The target is a secretion system C-terminal sorting domain-containing protein from Bacteroidales.

Target sequence: MEKNIQIYPNPTKGRLKVEIAGYENSDRCILRIYNASGQQIFSTHATSSRTELDLSSRANGIYILYISLNDRETTWKIIKK

Starting minibinder: MPSVEVIKKEENSFLLRVTLSRGEILYVRVIREDPNAEESLDEVQEQLIRLIYNFLKREAGKRNERRRLIQFIRKLQFEYALKGFNVQIVPL

Co-folded model of the target and the binder:
């Protein structure tokens, strides 16, 4: 199965999910979130097909979610309102 | 030799193929999300090609070129989001 990433809700009030269709336990998946100042405010490894991220304590605005899935990078604009 | 090529262009988006000095490839998709953005898609395309190419020339041969490029693109993502454009590294 080809792997597919879905991120929702976006915009979010604070909580969002990263869902990886086709996720396998052997996958290496790093998730990082950056704020507008360029600071990394969160970093984790995915351990399943779904990872919940929580920005509830963070300022409203634009964030960038970086995902490295088996050394293939994607970046995603996240709006926290 | 590094390069930045437009490999697909539509009414409100374009796709760049970015080739690093060591031959690695990143794809960058740019979408106009604000229909009232002050800059046109063509102006943003020209700006991003210039900015990314100049970065690649400056960073050619240095360690961690790919990671440094991703960091640079992340800065562009924040900057262009304020202008109404979604700049995104995508899997292709």
């Amino acid at each position: 199965m080809e792997k597919n990433i879905q991120i929702y809700p976006n915009p979010t009030k604070g909580r969002l999910k990263v869902e990886i269709a086709g996720y396998e336990n052997s996958d290496r998946c790093i998730l990082r979130i950056y704020n507008a100042s360029g600071q990394q405010i969160f970093s984790t490894h995915a351990t399943s097909s779904r990872t919940e991220l929580d920005l509830s304590s963070r300022a409203n605005g634009i964030y960038i979610l970086y995902i490295s899935l088996n050394d293939r990078e994607t970046t995603w604009k996240i709006i926290k309102k | 030799m590094p390069s930045v090529e437009v490999i697909k262009k539509e009414e409100n988006s374009f796709l760049l193929r970015v080739t690093l000095s060591r031959g690695e490839i990143l794809y960058v998709r740019v979408i106009r999300e604000d229909p009232n953005a002050e800059e046109s898609l063509d102006e943003v395309q020209e700006q991003l090609i210039r900015l990314i190419y100049n970065f690649l020339k400056r960073e050619a041969g240095k360690r961690n070129e790919r990671r440094r490029l991703i960091q640079f693109i992340r800065k562009l993502q924040f900057e262009y989001a304020l202008k109404g454009f979604n700049v995104q590294i995508v899997p292709l």

All structures and binding effects here are computed predictions, not experimental measurements.

## Variant 1

Q: What does F78W do in the binder's second helix?

A: It ranks far lower than the start. Phe78 lies against target Tyr34, Asn35, Ala36, Ile62, Tyr63 and Ile64, whereas tryptophan keeps only Ala36 and Ile62. The larger ring probably fits this mostly nonpolar patch poorly.

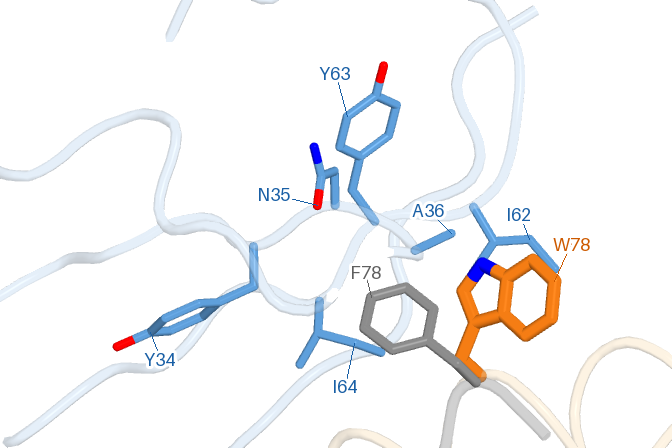
F78W beside target Tyr34, Ala36, Ile62 and Ile64, with the old side chain gray, the new one orange and target residues blue. Only one of the repeated predictions is pictured each time, with dashes for its possible hydrogen bonds; the text goes by what most predictions agree on, which may be fewer bonds.

## Variant 2

Q: How do E33A, in a loop, and I89H, in the fourth strand, fare together?

A: The calculation strongly disfavors them, and yields no reliable pose. In the start, Glu33 forms a salt bridge with target Lys77, while Ile89 touches target Thr74 and pairs backbone to backbone with Thr75. Alanine cannot make that bridge, but either substitution could be responsible.

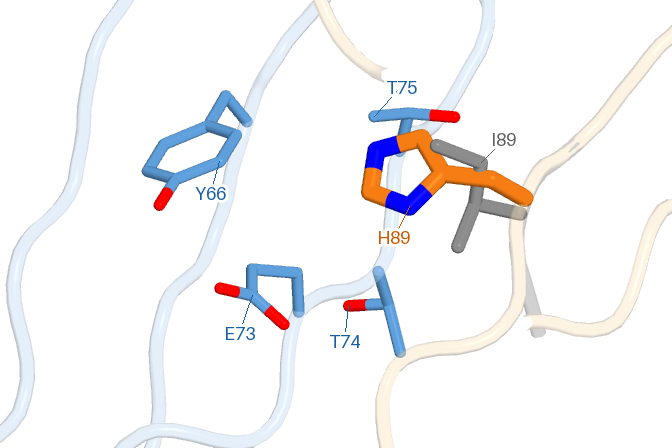
I89H, overlaid on the earlier pose, near target Thr74 and Thr75.

## Variant 3

Q: What comes of P91V, in the binder's terminal loop?

A: Predicted affinity is higher, and this becomes the working design. Pro91 touches only target Thr74; valine also reaches Arg72. A branched side chain on a less constrained backbone may settle better along this target strand.

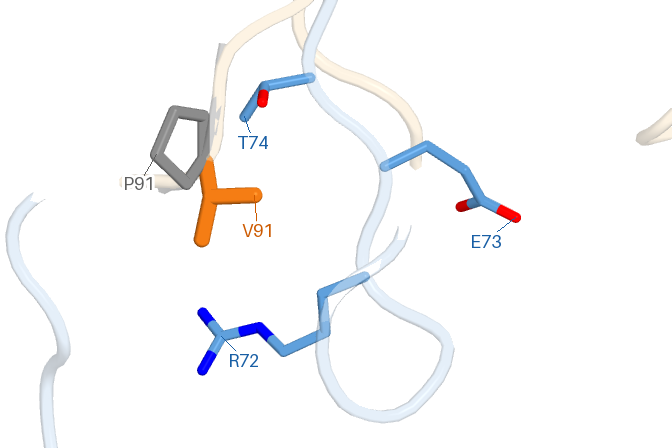
P91V with target Arg72, Glu73 and Thr74.

## Variant 4

Q: How does the second helix take Q77H with A81G?

A: The pair ranks much lower. Binder Gln77 rests on target Ile64 and hydrogen-bonds to Thr75. Histidine keeps Ile64 and reaches target Trp76 and Lys77, but loses the bond. Position 81 only grazes target Ile62 and Lys77 either way, though glycine tends to destabilize helices, so both changes may cost something.

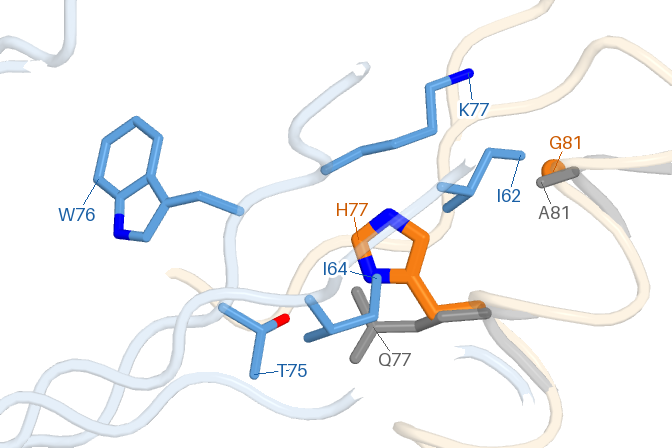
Q77H and A81G near target Ile62, Ile64, Thr75, Trp76 and Lys77.

## Variant 5

Q: What if F78L is combined with N86F, in the fourth strand?

A: Predicted affinity is far lower, and the binder cannot be placed with confidence. Leucine trims the side chain covering the patch around target Ala36 and Ile64. Phenylalanine puts a large nonpolar ring where Asn86 meets the charged target Lys77. This variant alone cannot separate the effects.

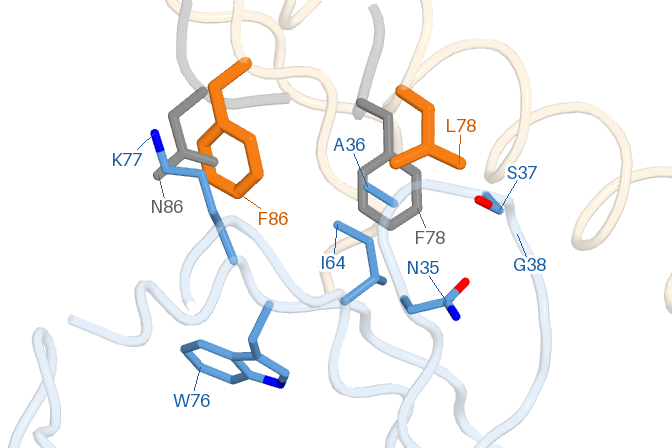
F78L and N86F near target Asn35, Ala36, Ile64 and Lys77.

## Variant 6

Q: What follows from R66F, in the second helix, plus Q88R, in the fourth strand?

A: The variant is heavily disfavored, with no dependable pose. In the working design, Arg66 forms a salt bridge with target Glu73, and Gln88 hydrogen-bonds to the backbone of target Thr75. Phenylalanine has no charge for the first role, and arginine may be too long for the second.

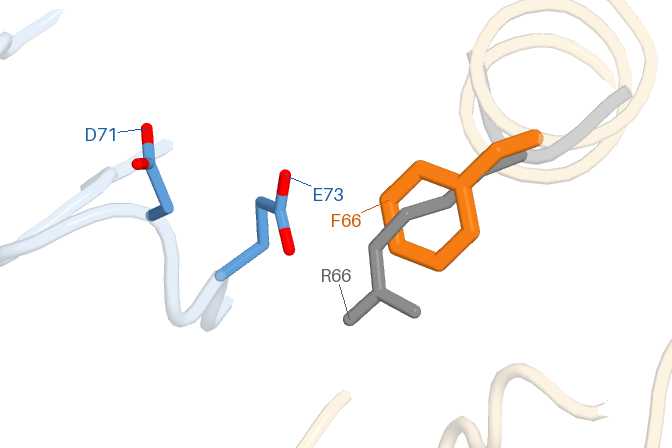
R66F, overlaid on the earlier pose, near target Asp71 and Glu73.

## Variant 7

Q: Where does the ranking go with R74K, in the second helix, and N86R?

A: It falls far lower, and the binding arrangement is uncertain. Binder Arg74 had lain against target Tyr34 and Ile64, which lysine may cover less well. Arginine at 86 would bring a positive charge close to target Lys77, so repulsion is another possible cause.

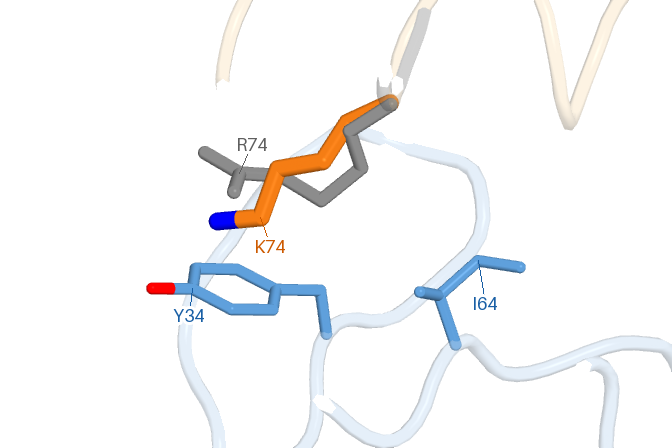
R74K, overlaid on the earlier pose, near target Tyr34 and Ile64.

## Variant 8

Q: What does R66V do on its own?

A: It ranks lower. The salt bridge from Arg66 to target Glu73 disappears, and valine finds no lasting contact. This single substitution suggests that arginine's reach and charge matter here.

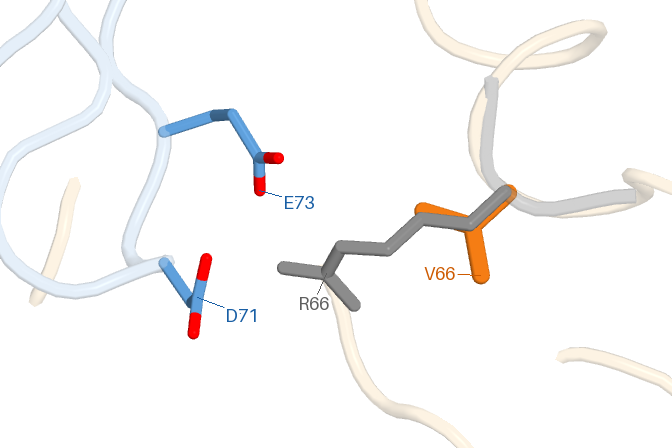
R66V with target Asp71 and Glu73.

## Variant 9

Q: How does I70V, in the second helix, fare alongside N86K?

A: The calculation disfavors the pair by a wide margin and settles on no trustworthy pose. Ile70 nestles against target Tyr66 and Glu73, and valine offers one carbon less. Lysine at 86 would face the like charge of target Lys77. Either could hurt.

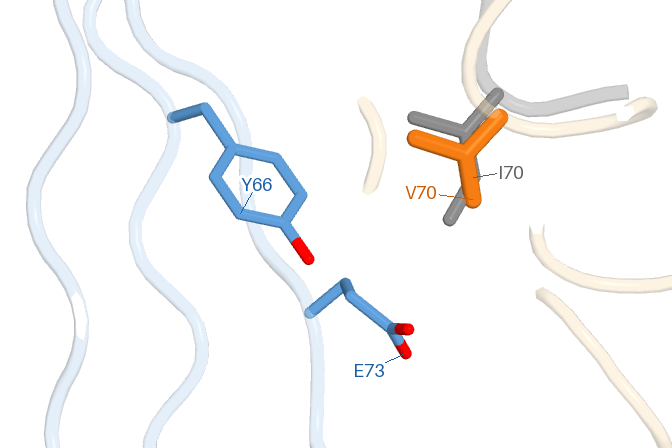
I70V with target Tyr66 and Glu73.

## Variant 10

Q: What about R66L alone?

A: Predicted affinity is much lower. Leucine merely brushes target Glu73 and cannot replace the salt bridge from Arg66. The contacts do not explain why it fares worse than valine.

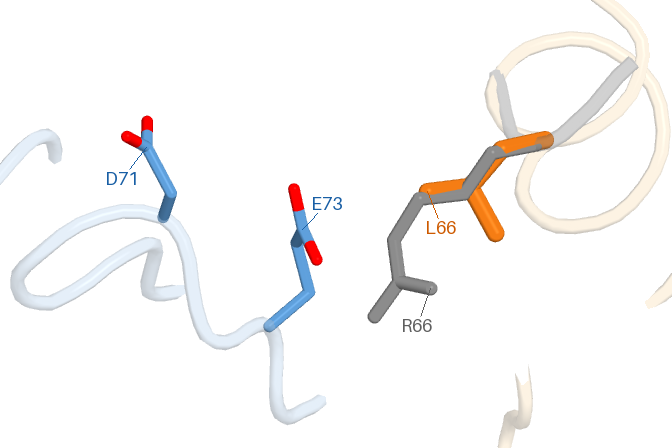
R66L with target Asp71 and Glu73.

## Variant 11

Q: What happens with R66I and, at the binder's tip, L92T?

A: This variant ranks far below the working design. Neither new residue stays in touch with the target, so the bridge to target Glu73 goes, as does the faint contact of Leu92 with target Arg72. The single substitutions at 66 make the lost bridge the likelier cause.

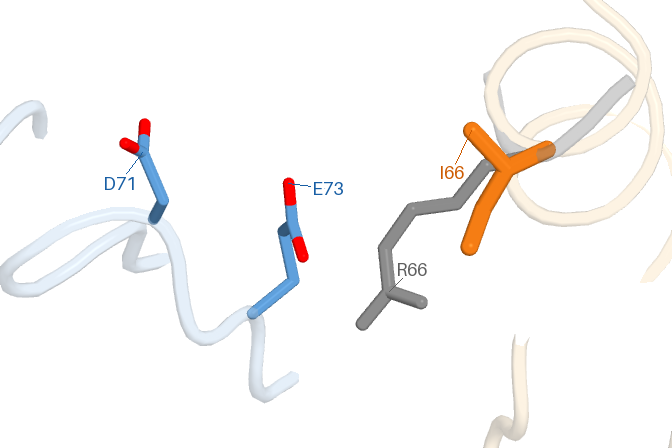
R66I with target Asp71 and Glu73.

## Variant 12

Q: How does the fourth strand respond to N86Y and I89N?

A: The pair is disfavored. Tyr86 keeps the contact with target Lys77 and adds a hydrogen bond to its backbone. Asn89, like isoleucine, touches target Thr74 and bonds through its backbone to Thr75. These contacts leave the decline unexplained, though asparagine generally suits strands less well.

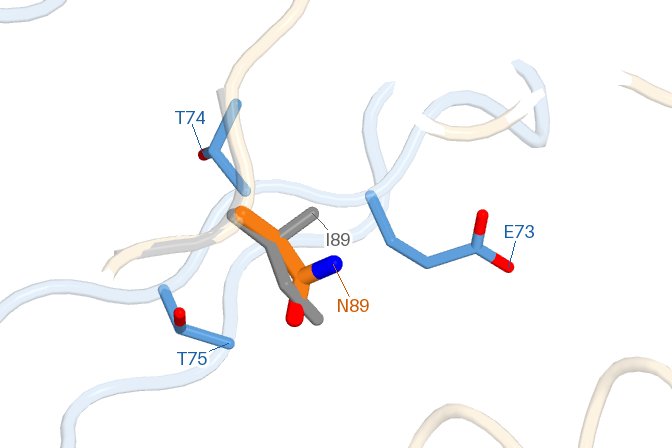
I89N with target Glu73, Thr74 and Thr75.

## Variant 13

Q: What is the effect of E33V with R66K?

A: Predicted affinity ends up far lower, without a credible pose. Valine cannot form the salt bridge that Glu33 makes with target Lys77. Lysine keeps the charge facing target Glu73 but is shorter than arginine. The pairing leaves open whether lysine alone would serve.

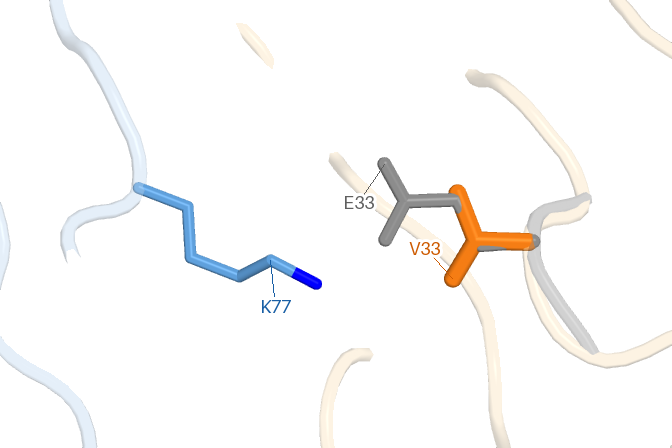
E33V, overlaid on the earlier pose, near target Lys77.

## Variant 14

Q: What if F78L is paired with N86D?

A: The calculation favors this pair, which joins Val91 in the working design. Leu78 retains target Ala36, Ile62 and Ile64 while giving up Tyr34, Asn35 and Tyr63. Asp86, like asparagine, sits against target Lys77, and its negative charge plausibly helps, although no salt bridge appears here.

Variant 5 differs only in having phenylalanine at 86, so aspartate is much preferred to that ring. Whether leucine itself helps remains unknown.

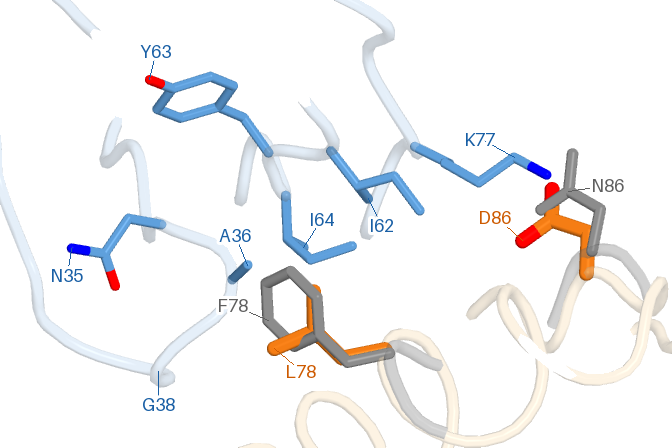
F78L and N86D near target Ala36, Ile62, Ile64 and Lys77.

## Variant 15

Q: How do E33P and R74L perform together?

A: They rank lower. Pro33 loses the salt bridge to target Lys77, although binder Asp86 now forms one. Leu74 keeps target Tyr34 and Ile64 but misses Thr75, which Arg74 touches in the working design. Either loss may outweigh the new bridge.

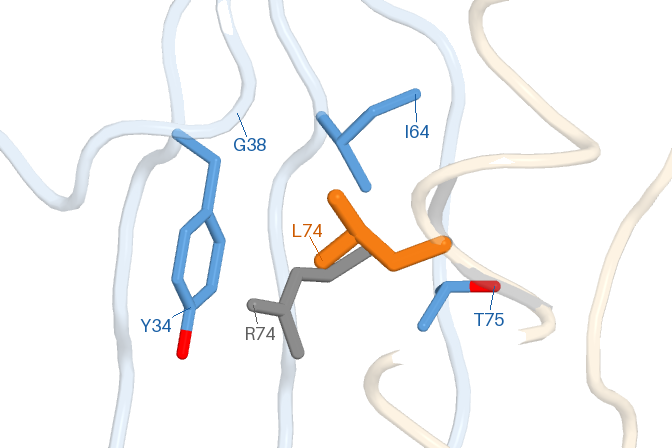
R74L with target Tyr34, Ile64 and Thr75.

## Variant 16

Q: And E33P with D86L?

A: The variant is strongly disfavored, and its pose cannot be trusted. Glu33 and Asp86 both meet target Lys77 in the working design. Removing both acids probably leaves that lysine without a partner.

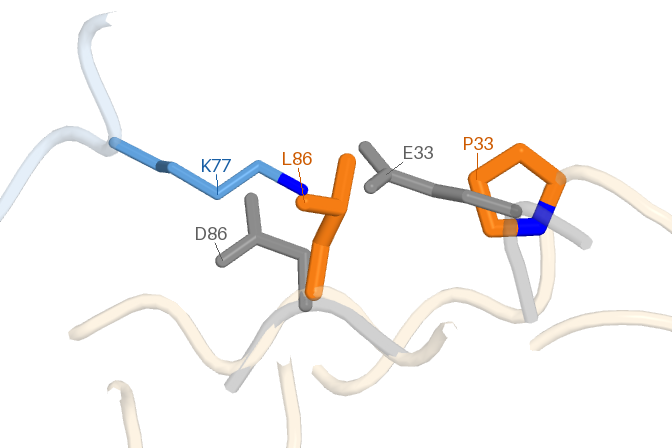
D86L and E33P, overlaid on the earlier pose, near target Lys77.

## Variant 17

Q: What comes of R74I together with V91I?

A: The pair ranks higher and is carried into the working design. Ile74 touches target Tyr34, Ile64 and Thr75, as arginine does, but brings no charge to this largely nonpolar surface. Ile91 adds target Glu73 to valine's contacts with Arg72 and Thr74, and binder Ile89 gains a backbone hydrogen bond to target Thr74. Closer packing may explain the gain, but neither substitution is tested alone.

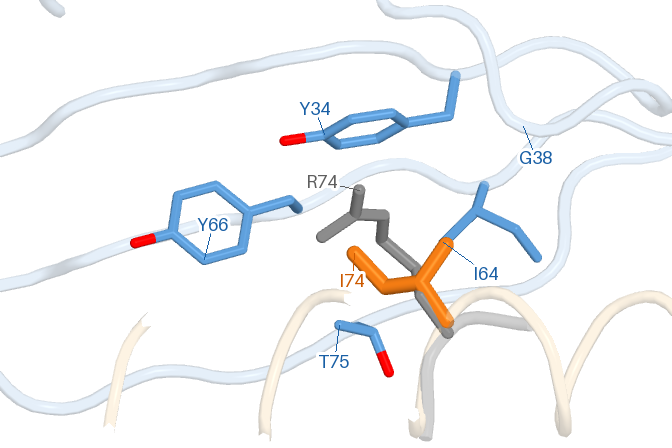
R74I with target Tyr34, Ile64, Tyr66 and Thr75.

## Variant 18

Q: What do I89T and the neighboring loop substitution V90I change?

A: Predicted affinity is about the same, so neither is kept. Thr89 preserves the packing and backbone bonds with target Thr74 and Thr75, perhaps because it shares isoleucine's strand-friendly branching. Position 90 still only skims target Glu73 and Thr74. Binder Gln77 gains a hydrogen bond to the backbone of target Thr75, without evident benefit.

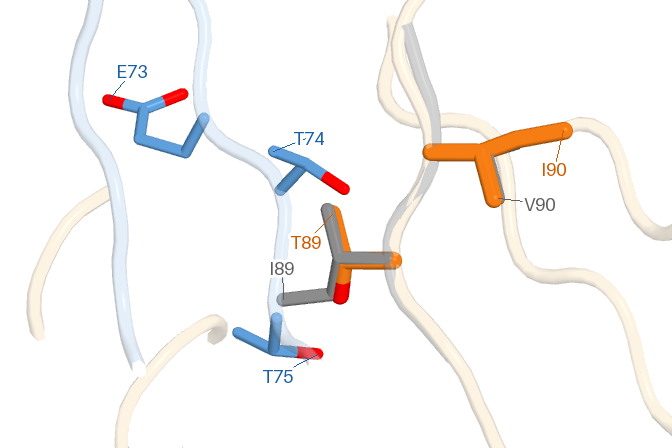
I89T and V90I near target Glu73, Thr74 and Thr75.

## What the predictions favor

The best design is variant 17, which differs from the start by R74I, F78L, N86D and P91I. It ranks far higher than the start, and its interface is predicted with confidence.

Final sequence: MPSVEVIKKEENSFLLRVTLSRGEILYVRVIREDPNAEESLDEVQEQLIRLIYNFLKREAGKRNERRRLIQFIIKLQLEYALKGFDVQIVIL

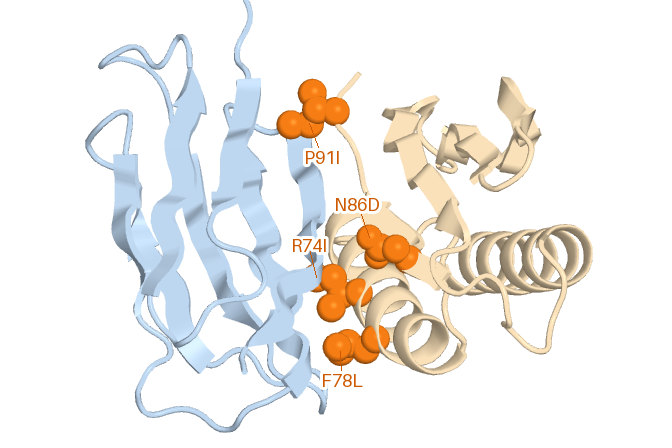
The final complex, with the target pale blue, the binder pale orange and side chains that differ from the start as orange spheres.

The predictions favor a binder that lays a helix across the target's nonpolar surface and pairs a strand with its backbone at Thr74 and Thr75. On the helix, the best design places Ile70 against target Tyr66, Ile74 against Tyr34 and Ile64, and Leu78 against Ala36 and Ile64. Phenylalanine also serves at 78, but tryptophan is best avoided.

Along the strand and the loop after it, the calculation accepts isoleucine or threonine at binder position 89 and prefers a branched nonpolar residue to proline at 91. Binder Gln77 and Gln88 both hydrogen-bond to target Thr75 and seem worth keeping, though each is replaced only in a pair.

Complementary charges flank this core. Target Glu73 favors arginine at binder position 66, where nonpolar replacements rank lower. Target Lys77 appears best served by binder Glu33 and Asp86. Every variant that removes Glu33, or puts a positive or bulky residue at 86, is disfavored, always alongside another substitution. The predictions thus favor snug, medium-sized nonpolar side chains in the middle, intact strand pairing, and an opposite charge facing each of target Glu73 and Lys77.